Minibinder designs against cobalt-precorrin-5A hydrolase

The binder covers a surface of cobalt-precorrin-5A hydrolase centered on a loop where a leucine sits among charged residues, with short helical stretches on either side.

Target sequence: MTDVSTAPTLVVGLGCQRGCPVSTLLALLDQALAAHQIARHEIKALASIDLKRDEPALVELAQQLGLELMYFTSEQLAAYESQLSHQSQIAFERTGCYGVAESAALALAEQLAQGPAKLLIPRQKYAQATLALAGAA

Starting binder, a three-helix miniprotein: QRPVLSPEEREEAFRAHRVISRQFEEKFRGVGASPLERIRRWREFLRSAEAAGELSRAEVDAILALGDQ

Backbone model:
């Protein structure tokens, strides 16, 4: 009997402006997952940039979903610049990273799977929030 | 009220943030906490570094301003 643990590792990367409501993050997540026919329970973890360590909505989202939330430095995320669907100069000026949600998703997926990751859902934006999803085999 | 940072001030704040973040993660490696406690712990760590003279008030304000964007 085949072990289903070989299924791809799916992770969500998140960005948000200060004060973003957790409801906005949830709405964006549910919309993105529904559009790509992914069940919420398939998600292994959440990622963001360490500059958002004190943003309550990200931490509240992780708690509500029962998922770990991992933070990455802008230097760690810079390694994924060539894999971004597009680069935002405004994001770079604000954070030192051209695409927080996508980079964080790629970084975490690669870390958990210990192998190459791909963007499966490129950056999605809703109000104050951004989201991306990456997977690795 | 947190400052609006020039590009040069942002770069200085990024460097300071990297150093203090590394110290924070080392101190609290493996220490579990509730969501609100994690945020409070970070803010208290910054205030402690300020009180010890390791960061100025201006540096703390600049570090926090990075998260406002």
């Amino acid at each position: 009997m085949t072990d289903v643990s070989t299924a791809p590792t799916l992770v969500v990367g998140l960005g948000c402006q200060r004060g973003c409501p957790v409801s906005t993050l949830l709405a964006l997540l549910d919309q993105a997952l529904a559009a790509h026919q992914i069940a919420r329970h398939e998600i292994k973890a959440l990622a963001s940039i360490d500059l958002k360590r004190d943003e309550p909505a990200l931490v509240e989202l992780a708690q509500q979903l029962g998922l770990e939330l991992m933070y990455f430095t802008s230097e760690q995320l810079a390694a994924y610049e060539s894999q971004l669907s597009h680069q935002s100069q405004i994001a770079f000026e604000r954070t030192g990273c051209y695409g927080v949600a996508e980079s964080a998703a790629l970084a975490l997926a690669e870390q958990l799977a210990q192998g190459p990751a791909k963007l499966l859902i490129p950056r999605q934006k809703y109000a104050q929030a951004t989201l991306a999803l990456a997977g690795a085999a | 009220q947190r400052p609006v940072l020039s590009p040069e001030e942002r770069e200085e704040a990024f460097r300071a943030h990297r150093v203090i973040s590394r110290q924070f993660e080392e101190k609290f490696r493996g220490v579990g906490a509730s969501p609100l406690e994690r945020i409070r712990r970070w803010r208290e760590f910054l205030r402690s570094a300020e009180a010890a003279g390791e960061l100025s008030r201006a540096e703390v304000d600049a570090i926090l301003a990075l998260g406002d964007q």

All structures and binding effects here are computed and would need confirming by experiment. Residues belong to the binder unless labeled as the target's. Each design is made from the working design, the best one so far.

Design 1 combines R38→Q and I39→M in helix 2 with G67→A in helix 3. R38 grazes target L69 and Y71, I39 rests on target D54 and P56, and the G67 backbone hydrogen-bonds to target K52. The model expects binding to rise sharply, and this becomes the working design. M39 lies against target D54 and V59, A67 keeps the backbone bond, and Q38 just reaches target L69. Elsewhere, R22 gains a salt bridge to target E75. Flexible methionine may fit the nonpolar valine better, but no swap can be credited alone.

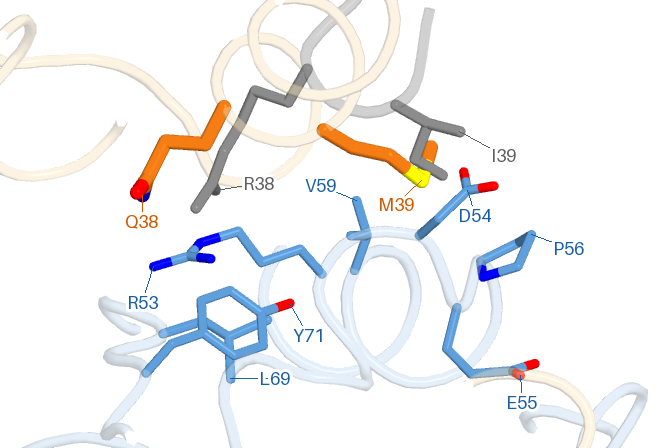
I39→M and R38→Q near target D54, P56, V59 and L69, with old side chains gray, new ones orange and target residues blue. In every panel, a dashed line is a polar contact in that particular model; some don't hold up in repeat predictions, and the text doesn't count them.

Design 2 makes H17→M and R22→D in helix 1, plus A67→S. H17 sits against target D50 and L51, R22 pairs with target E75, and A67 bonds to target K52. Against the working design, it likely loses heavily on binding. M17 keeps the same neighbors and S67 adds a hydrogen bond to target R18, but D22 forms no salt bridge. Placing an acid near target E75 may contribute to the loss.

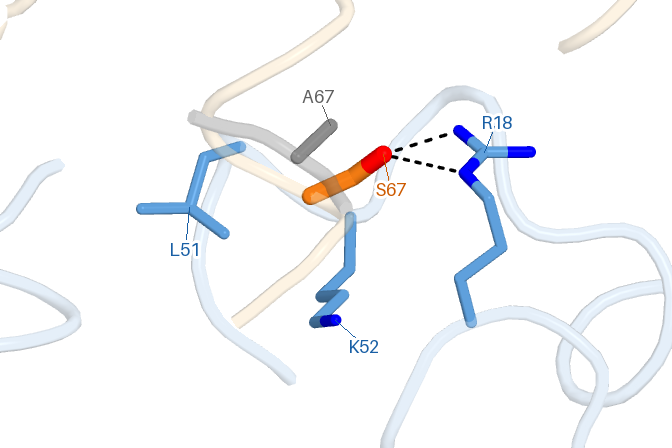
A67→S beside target R18, L51 and K52.

Design 3 carries H17→Y, S21→G and L36→R. H17 contacts target D50 and L51, S21 hydrogen-bonds to target D50 and R53, and L36 in helix 2 touches target V59. The predicted result is a large loss of binding. The binder cannot be placed reliably, so its new contacts are unknown. Glycine removes a bonding hydroxyl and could also loosen helix 1.

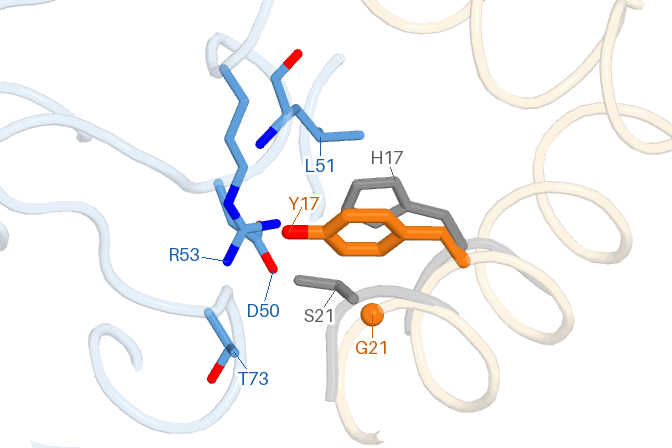
H17→Y and S21→G, overlaid on the earlier design's pose, near target D50, L51 and R53.

Design 4 tries H17→M, F24→Y and L36→M. H17 lies on target D50 and L51, F24 on target R53, and L36 on target V59. These swaps are expected to leave a much weaker binder. Each new residue keeps those partners and M36 adds target Q63, although E25 stops packing against target R53. The contacts do not explain so large a drop.

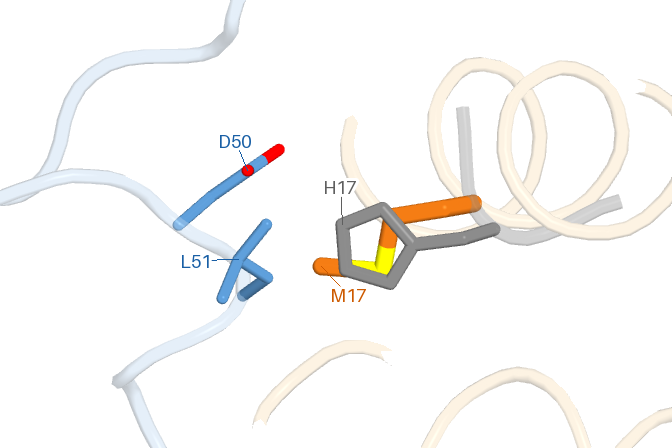
H17→M beside target D50 and L51.

Design 5 is E11→R, at a helix 1 position with no lasting target contact. The model expects binding to hold about level, and the swap is not kept. R11 finds no steady partner either, which probably explains the tolerance. The salt bridge from R22 to target E75 disappears, suggesting that this pair is dispensable.

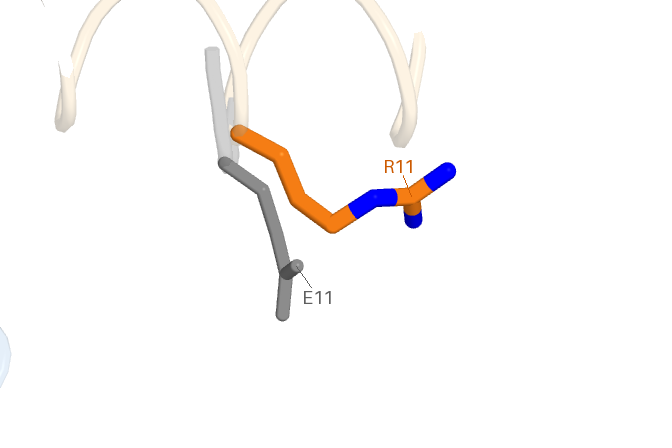
E11→R, with no target residue near enough to draw.

Design 6 is F14→M in helix 1, where the ring leans on target L51 and T95. It likely wins on binding by a wide margin, and becomes the working design. M14 keeps only target T95, while R2 in the N-terminal loop gains hydrogen bonds to target R18 and the backbone of target D54. A slimmer, flexible side chain may let the binder settle differently, though the local contacts alone do not explain the gain.

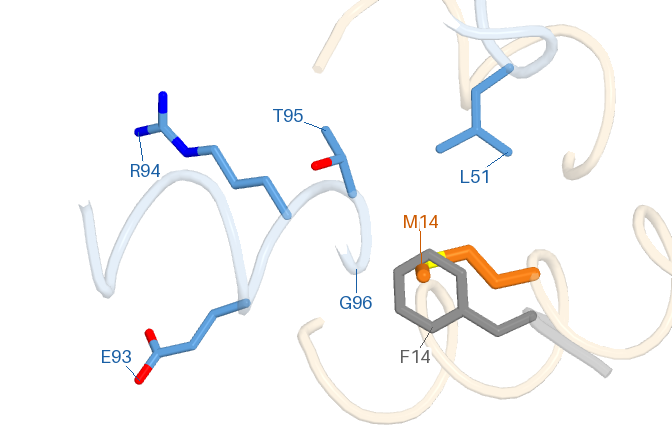
F14→M among target L51, R94, T95 and G96.

Design 7 is A67→I. The alanine now bonds through its backbone to target L51 and K52 and nestles against target K52, D54 and E55. The computed result is a large loss of binding. I67 retains only packing with target K52, and R2 loses its hydrogen bonds. A branched side chain probably holds the binder's backbone away from the target loop.

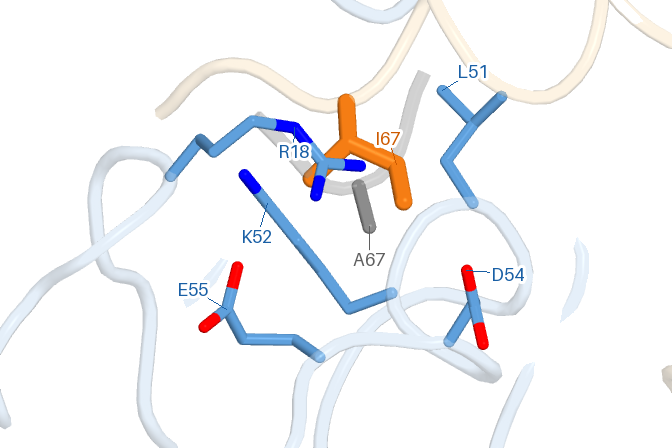
A67→I among target L51, K52, D54 and E55.

Design 8 combines M14→F, S34→G and M39→A. M14 touches target T95, loop residue S34 grazes target Q63, and M39 covers target D54 and V59. The swaps are predicted to weaken binding greatly. F14 meets target R94 and T95, G34 has no stable contact, and A39 hardly reaches the surface. Restoring phenylalanine plausibly undoes the previous gain, and shortening residue 39 may add to the cost.

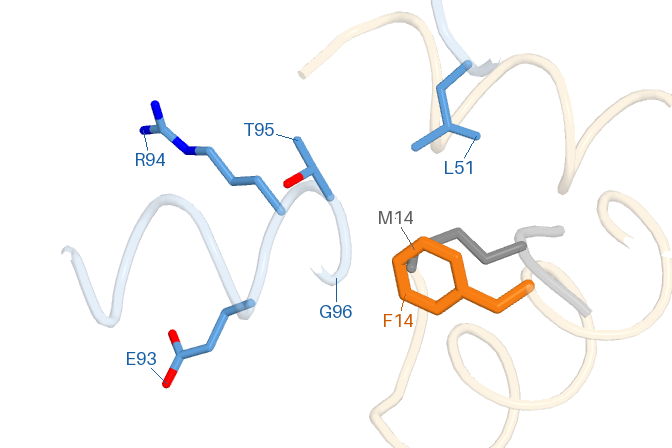
M14→F among target L51, R94, T95 and G96.

Design 9 makes R18→F in helix 1, with L64→H and D68→Y in helix 3. Binder R18 pairs with target E75, L64 touches target D54, and D68 forms a salt bridge and a backbone bond with target R18. The model expects binding to fall steeply. H64 hydrogen-bonds to target D54, but F18 only skims target E75 and Y68 merely rests on target R18. Trading charge pairs for aromatic rings seems a poor fit here.

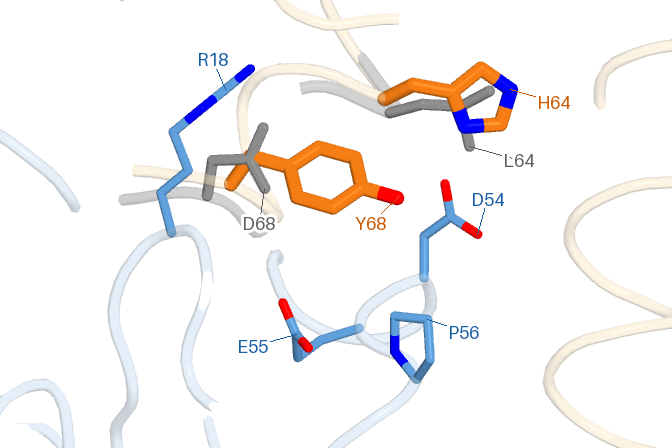
D68→Y and L64→H near target R18, D54 and E55.

Design 10 carries R18→S, S21→R and M39→Y. Binder R18 pairs with target E75, S21 bonds to target D50 and R53, and M39 lies on target D54 and V59. It likely loses to the working design by a long way. No dependable pose emerges, so crowding by the larger residues at 21 and 39 is only a guess.

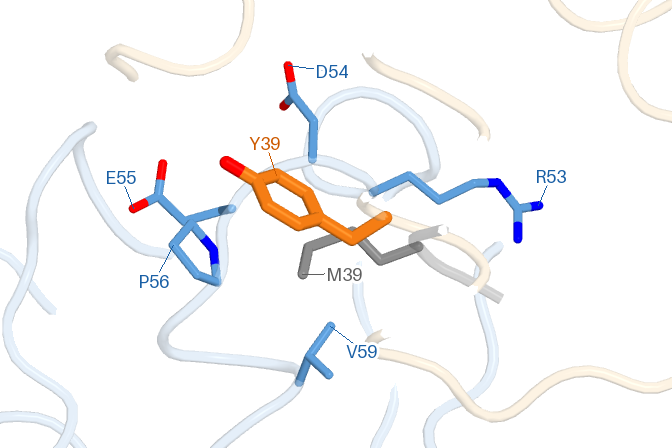
M39→Y near target D54, P56 and V59.

Design 11 is L64→K, replacing a leucine that sits against target D54. The predicted result is a loss of binding, though a milder one. K64 makes no steady contact despite the nearby acid, and R2 lets go of target R18 and D54. Leucine's packing appears more useful here than an opposite charge.

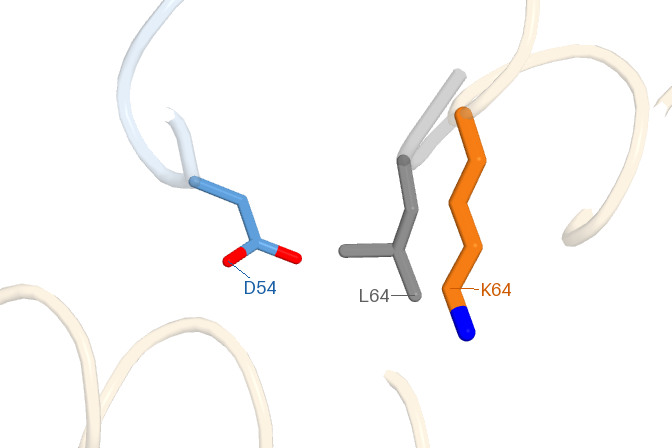
L64→K beside target D54.

Design 12 combines H17→Y, L64→A and A67→V. H17 lies on target D50 and L51 and bonds to the former's backbone, L64 touches target D54, and A67 hugs the central target loop. A far weaker binder is expected. Y17 adds hydrogen bonds to target L51 and R53, but A64 loses contact and V67 loses the backbone bonds. Damage along helix 3 may outweigh anything tyrosine offers.

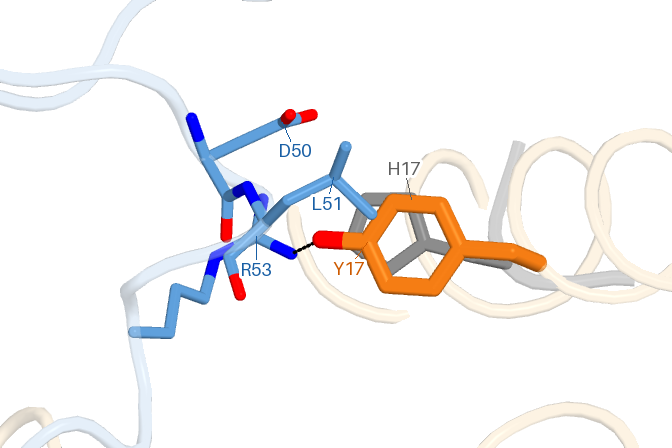
H17→Y beside target D50, L51 and R53.

Design 13 is R2→A. The arginine forms a salt bridge and a hydrogen bond with target D54, and its backbone bonds to target R18. The model expects binding to drop sharply. A2 has no lasting contact, R10 loses its bond to target E93, and A67 loses its bond to target L51. The arginine seems to anchor its loop and steady the wider interface.

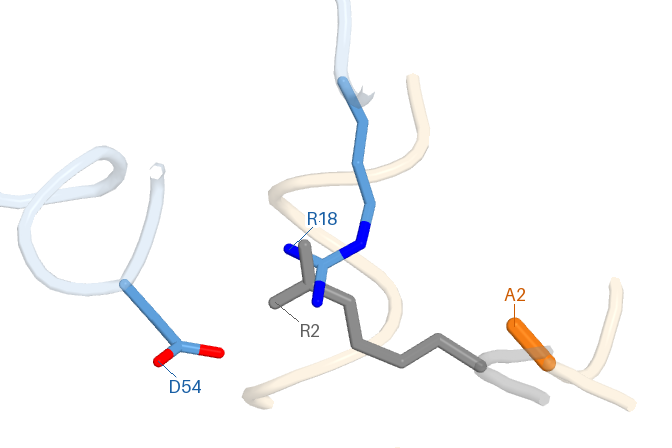
R2→A near target R18 and D54.

Design 14 tries H17→Y, E25→L and A67→V. H17 meets target D50 and L51, E25 in helix 1 pairs with target R53, and A67 bonds to target L51 and K52. It likely falls far behind the working design on binding. Its placement is too uncertain to read contacts from, but leucine cannot form the salt bridge and valine may crowd the target loop.

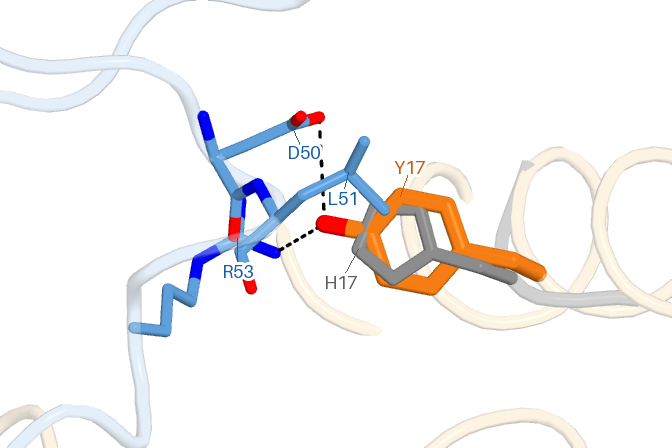
H17→Y near target D50, L51 and R53.

Design 15 is A67→V alone, at the alanine bonded to target L51 and K52. The computed result is a large loss of binding. V67 touches only target K52 and loses both backbone bonds, and D68 loses its backbone bond to target R18. As with isoleucine, there seems to be too little room. This swap could by itself account for designs 12 and 14.

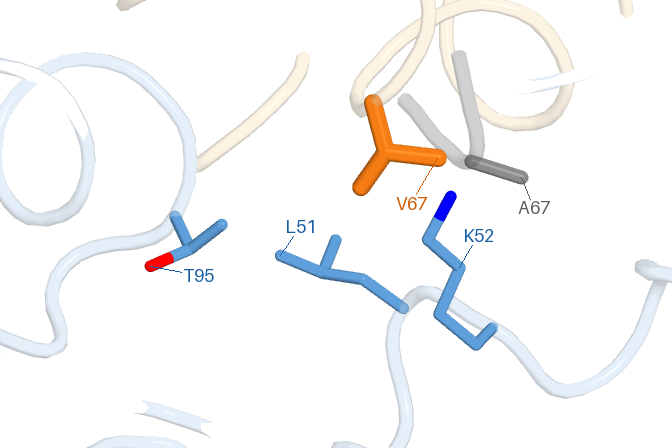
A67→V, with the old binder overlaid on the new pose, near target L51, K52 and T95.

Design 16 makes R10→K, M14→Q and D68→E. R10 in helix 1 bonds to the backbone of target E93 and lies along target R94, M14 touches target T95, and D68 pairs with target R18. The swaps are predicted to leave a much weaker binder. K10 and Q14 only brush the target, and E68 touches target R18 without a salt bridge. Keeping the charges apparently does not ensure the same geometry.

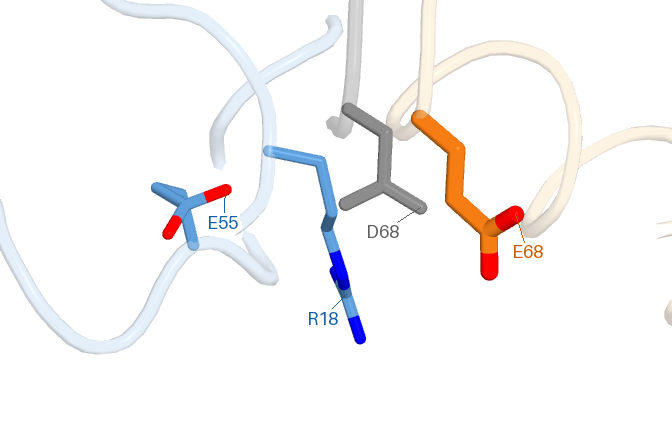
D68→E beside target R18 and E55.

Design 17 carries R10→D, H17→Y and A67→N. R10 engages target E93 and R94, while H17 and A67 hold the central target loop. The model expects binding to fall a long way, and gives no trustworthy pose. Aspartate might repel target E93, and asparagine may be too large at 67.

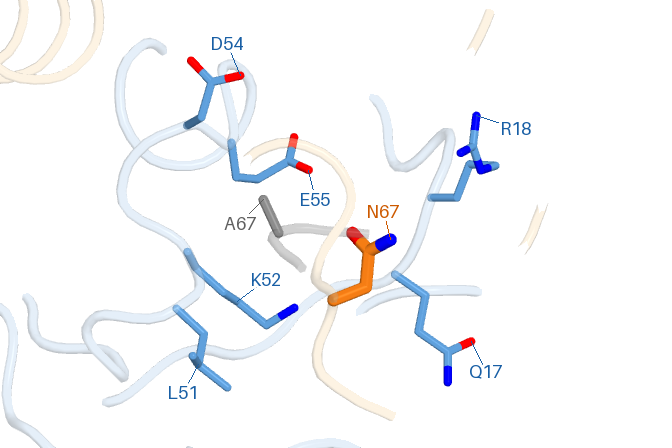
A67→N, overlaid on the earlier design's pose, among target R18, L51, K52 and D54.

Design 18 combines P3→H, R10→H and A67→R. P3 in the N-terminal loop grazes target R18, R10 meets target E93 and R94, and A67 bonds to target L51 and K52. It likely loses heavily on binding. H3 has no steady partner, and H10 bonds to the backbone of target R94. R67 loses the bond to target L51 and gains a salt bridge to target D54 as R2 loses its own, so the arginines may compete.

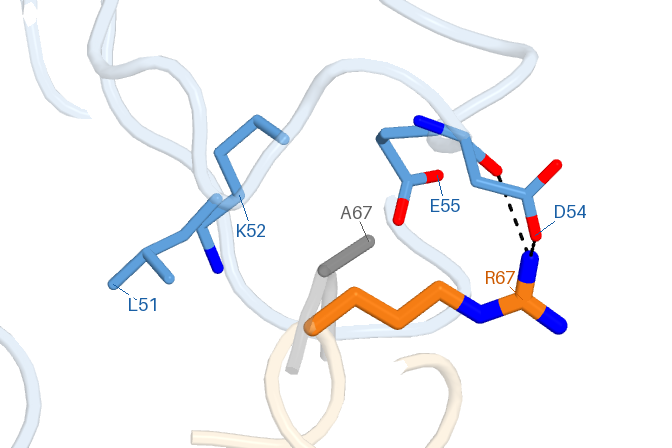
A67→R among target L51, K52, D54 and E55.

Design 19 is P3→Y, replacing the proline that lightly touches target R18. The predicted result is a large loss of binding. Y3 finds no stable contact, and R2 loses its hold on target R18 and D54. Proline's rigidity probably helps position the neighboring arginine.

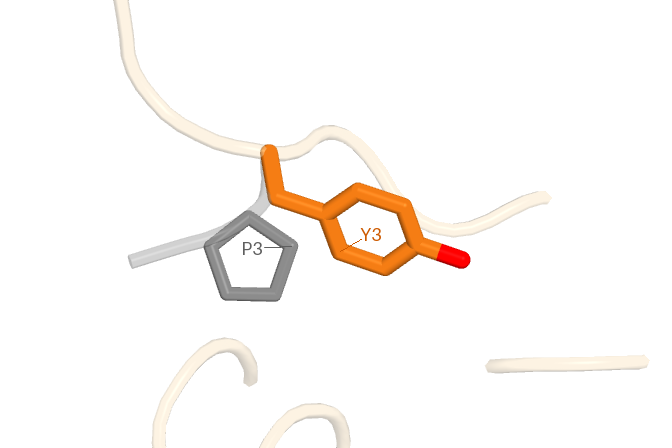
P3→Y, with no target residue near enough to draw.

The best design overall is design 6, carrying F14→M, R38→Q, I39→M and G67→A. Its interface is modelled with confidence, and it is predicted to bind far better than the start.

Final sequence: QRPVLSPEEREEAMRAHRVISRQFEEKFRGVGASPLEQMRRWREFLRSAEAAGELSRAEVDAILALADQ

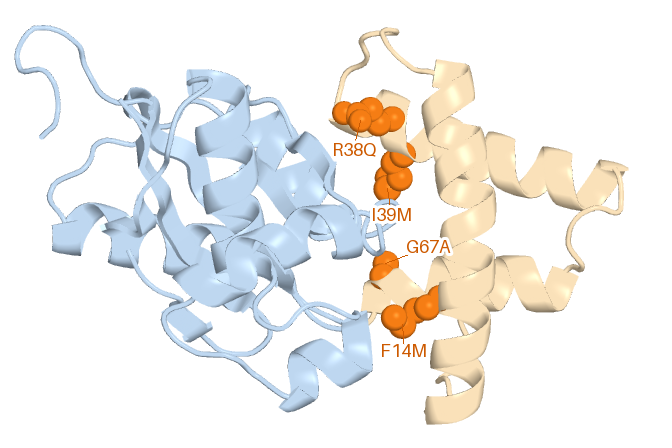
The whole final complex, with the target pale blue, the binder pale orange and side chains that differ from the start as orange spheres.

The predictions favor a binder that closely surrounds the target loop from D50 to E55. Single swaps give the firmest guidance: arginine at 2 to engage target D54, proline at 3 beside it, methionine over phenylalanine at 14, leucine over lysine at 64, and a small alanine at 67, where the backbone bonds to target L51 and K52.

With less certainty, because these positions change only in groups, the predictions favor R10 by target E93 and R94, H17 and S21 by target D50, and nonpolar L36 and M39 on target V59. They also favor complementary charges, with binder R18 facing target E75, E25 facing target R53, and D68 facing target R18. P35, W42, R43 and L66 contact the target too but are never varied. The predictions argue against bulky or branched side chains at 67, disturbing R2 or P3, and shortening the packing residues at 39 and 64. A new hydrogen bond or salt bridge does not reliably improve predicted binding when the close fit around the loop is lost.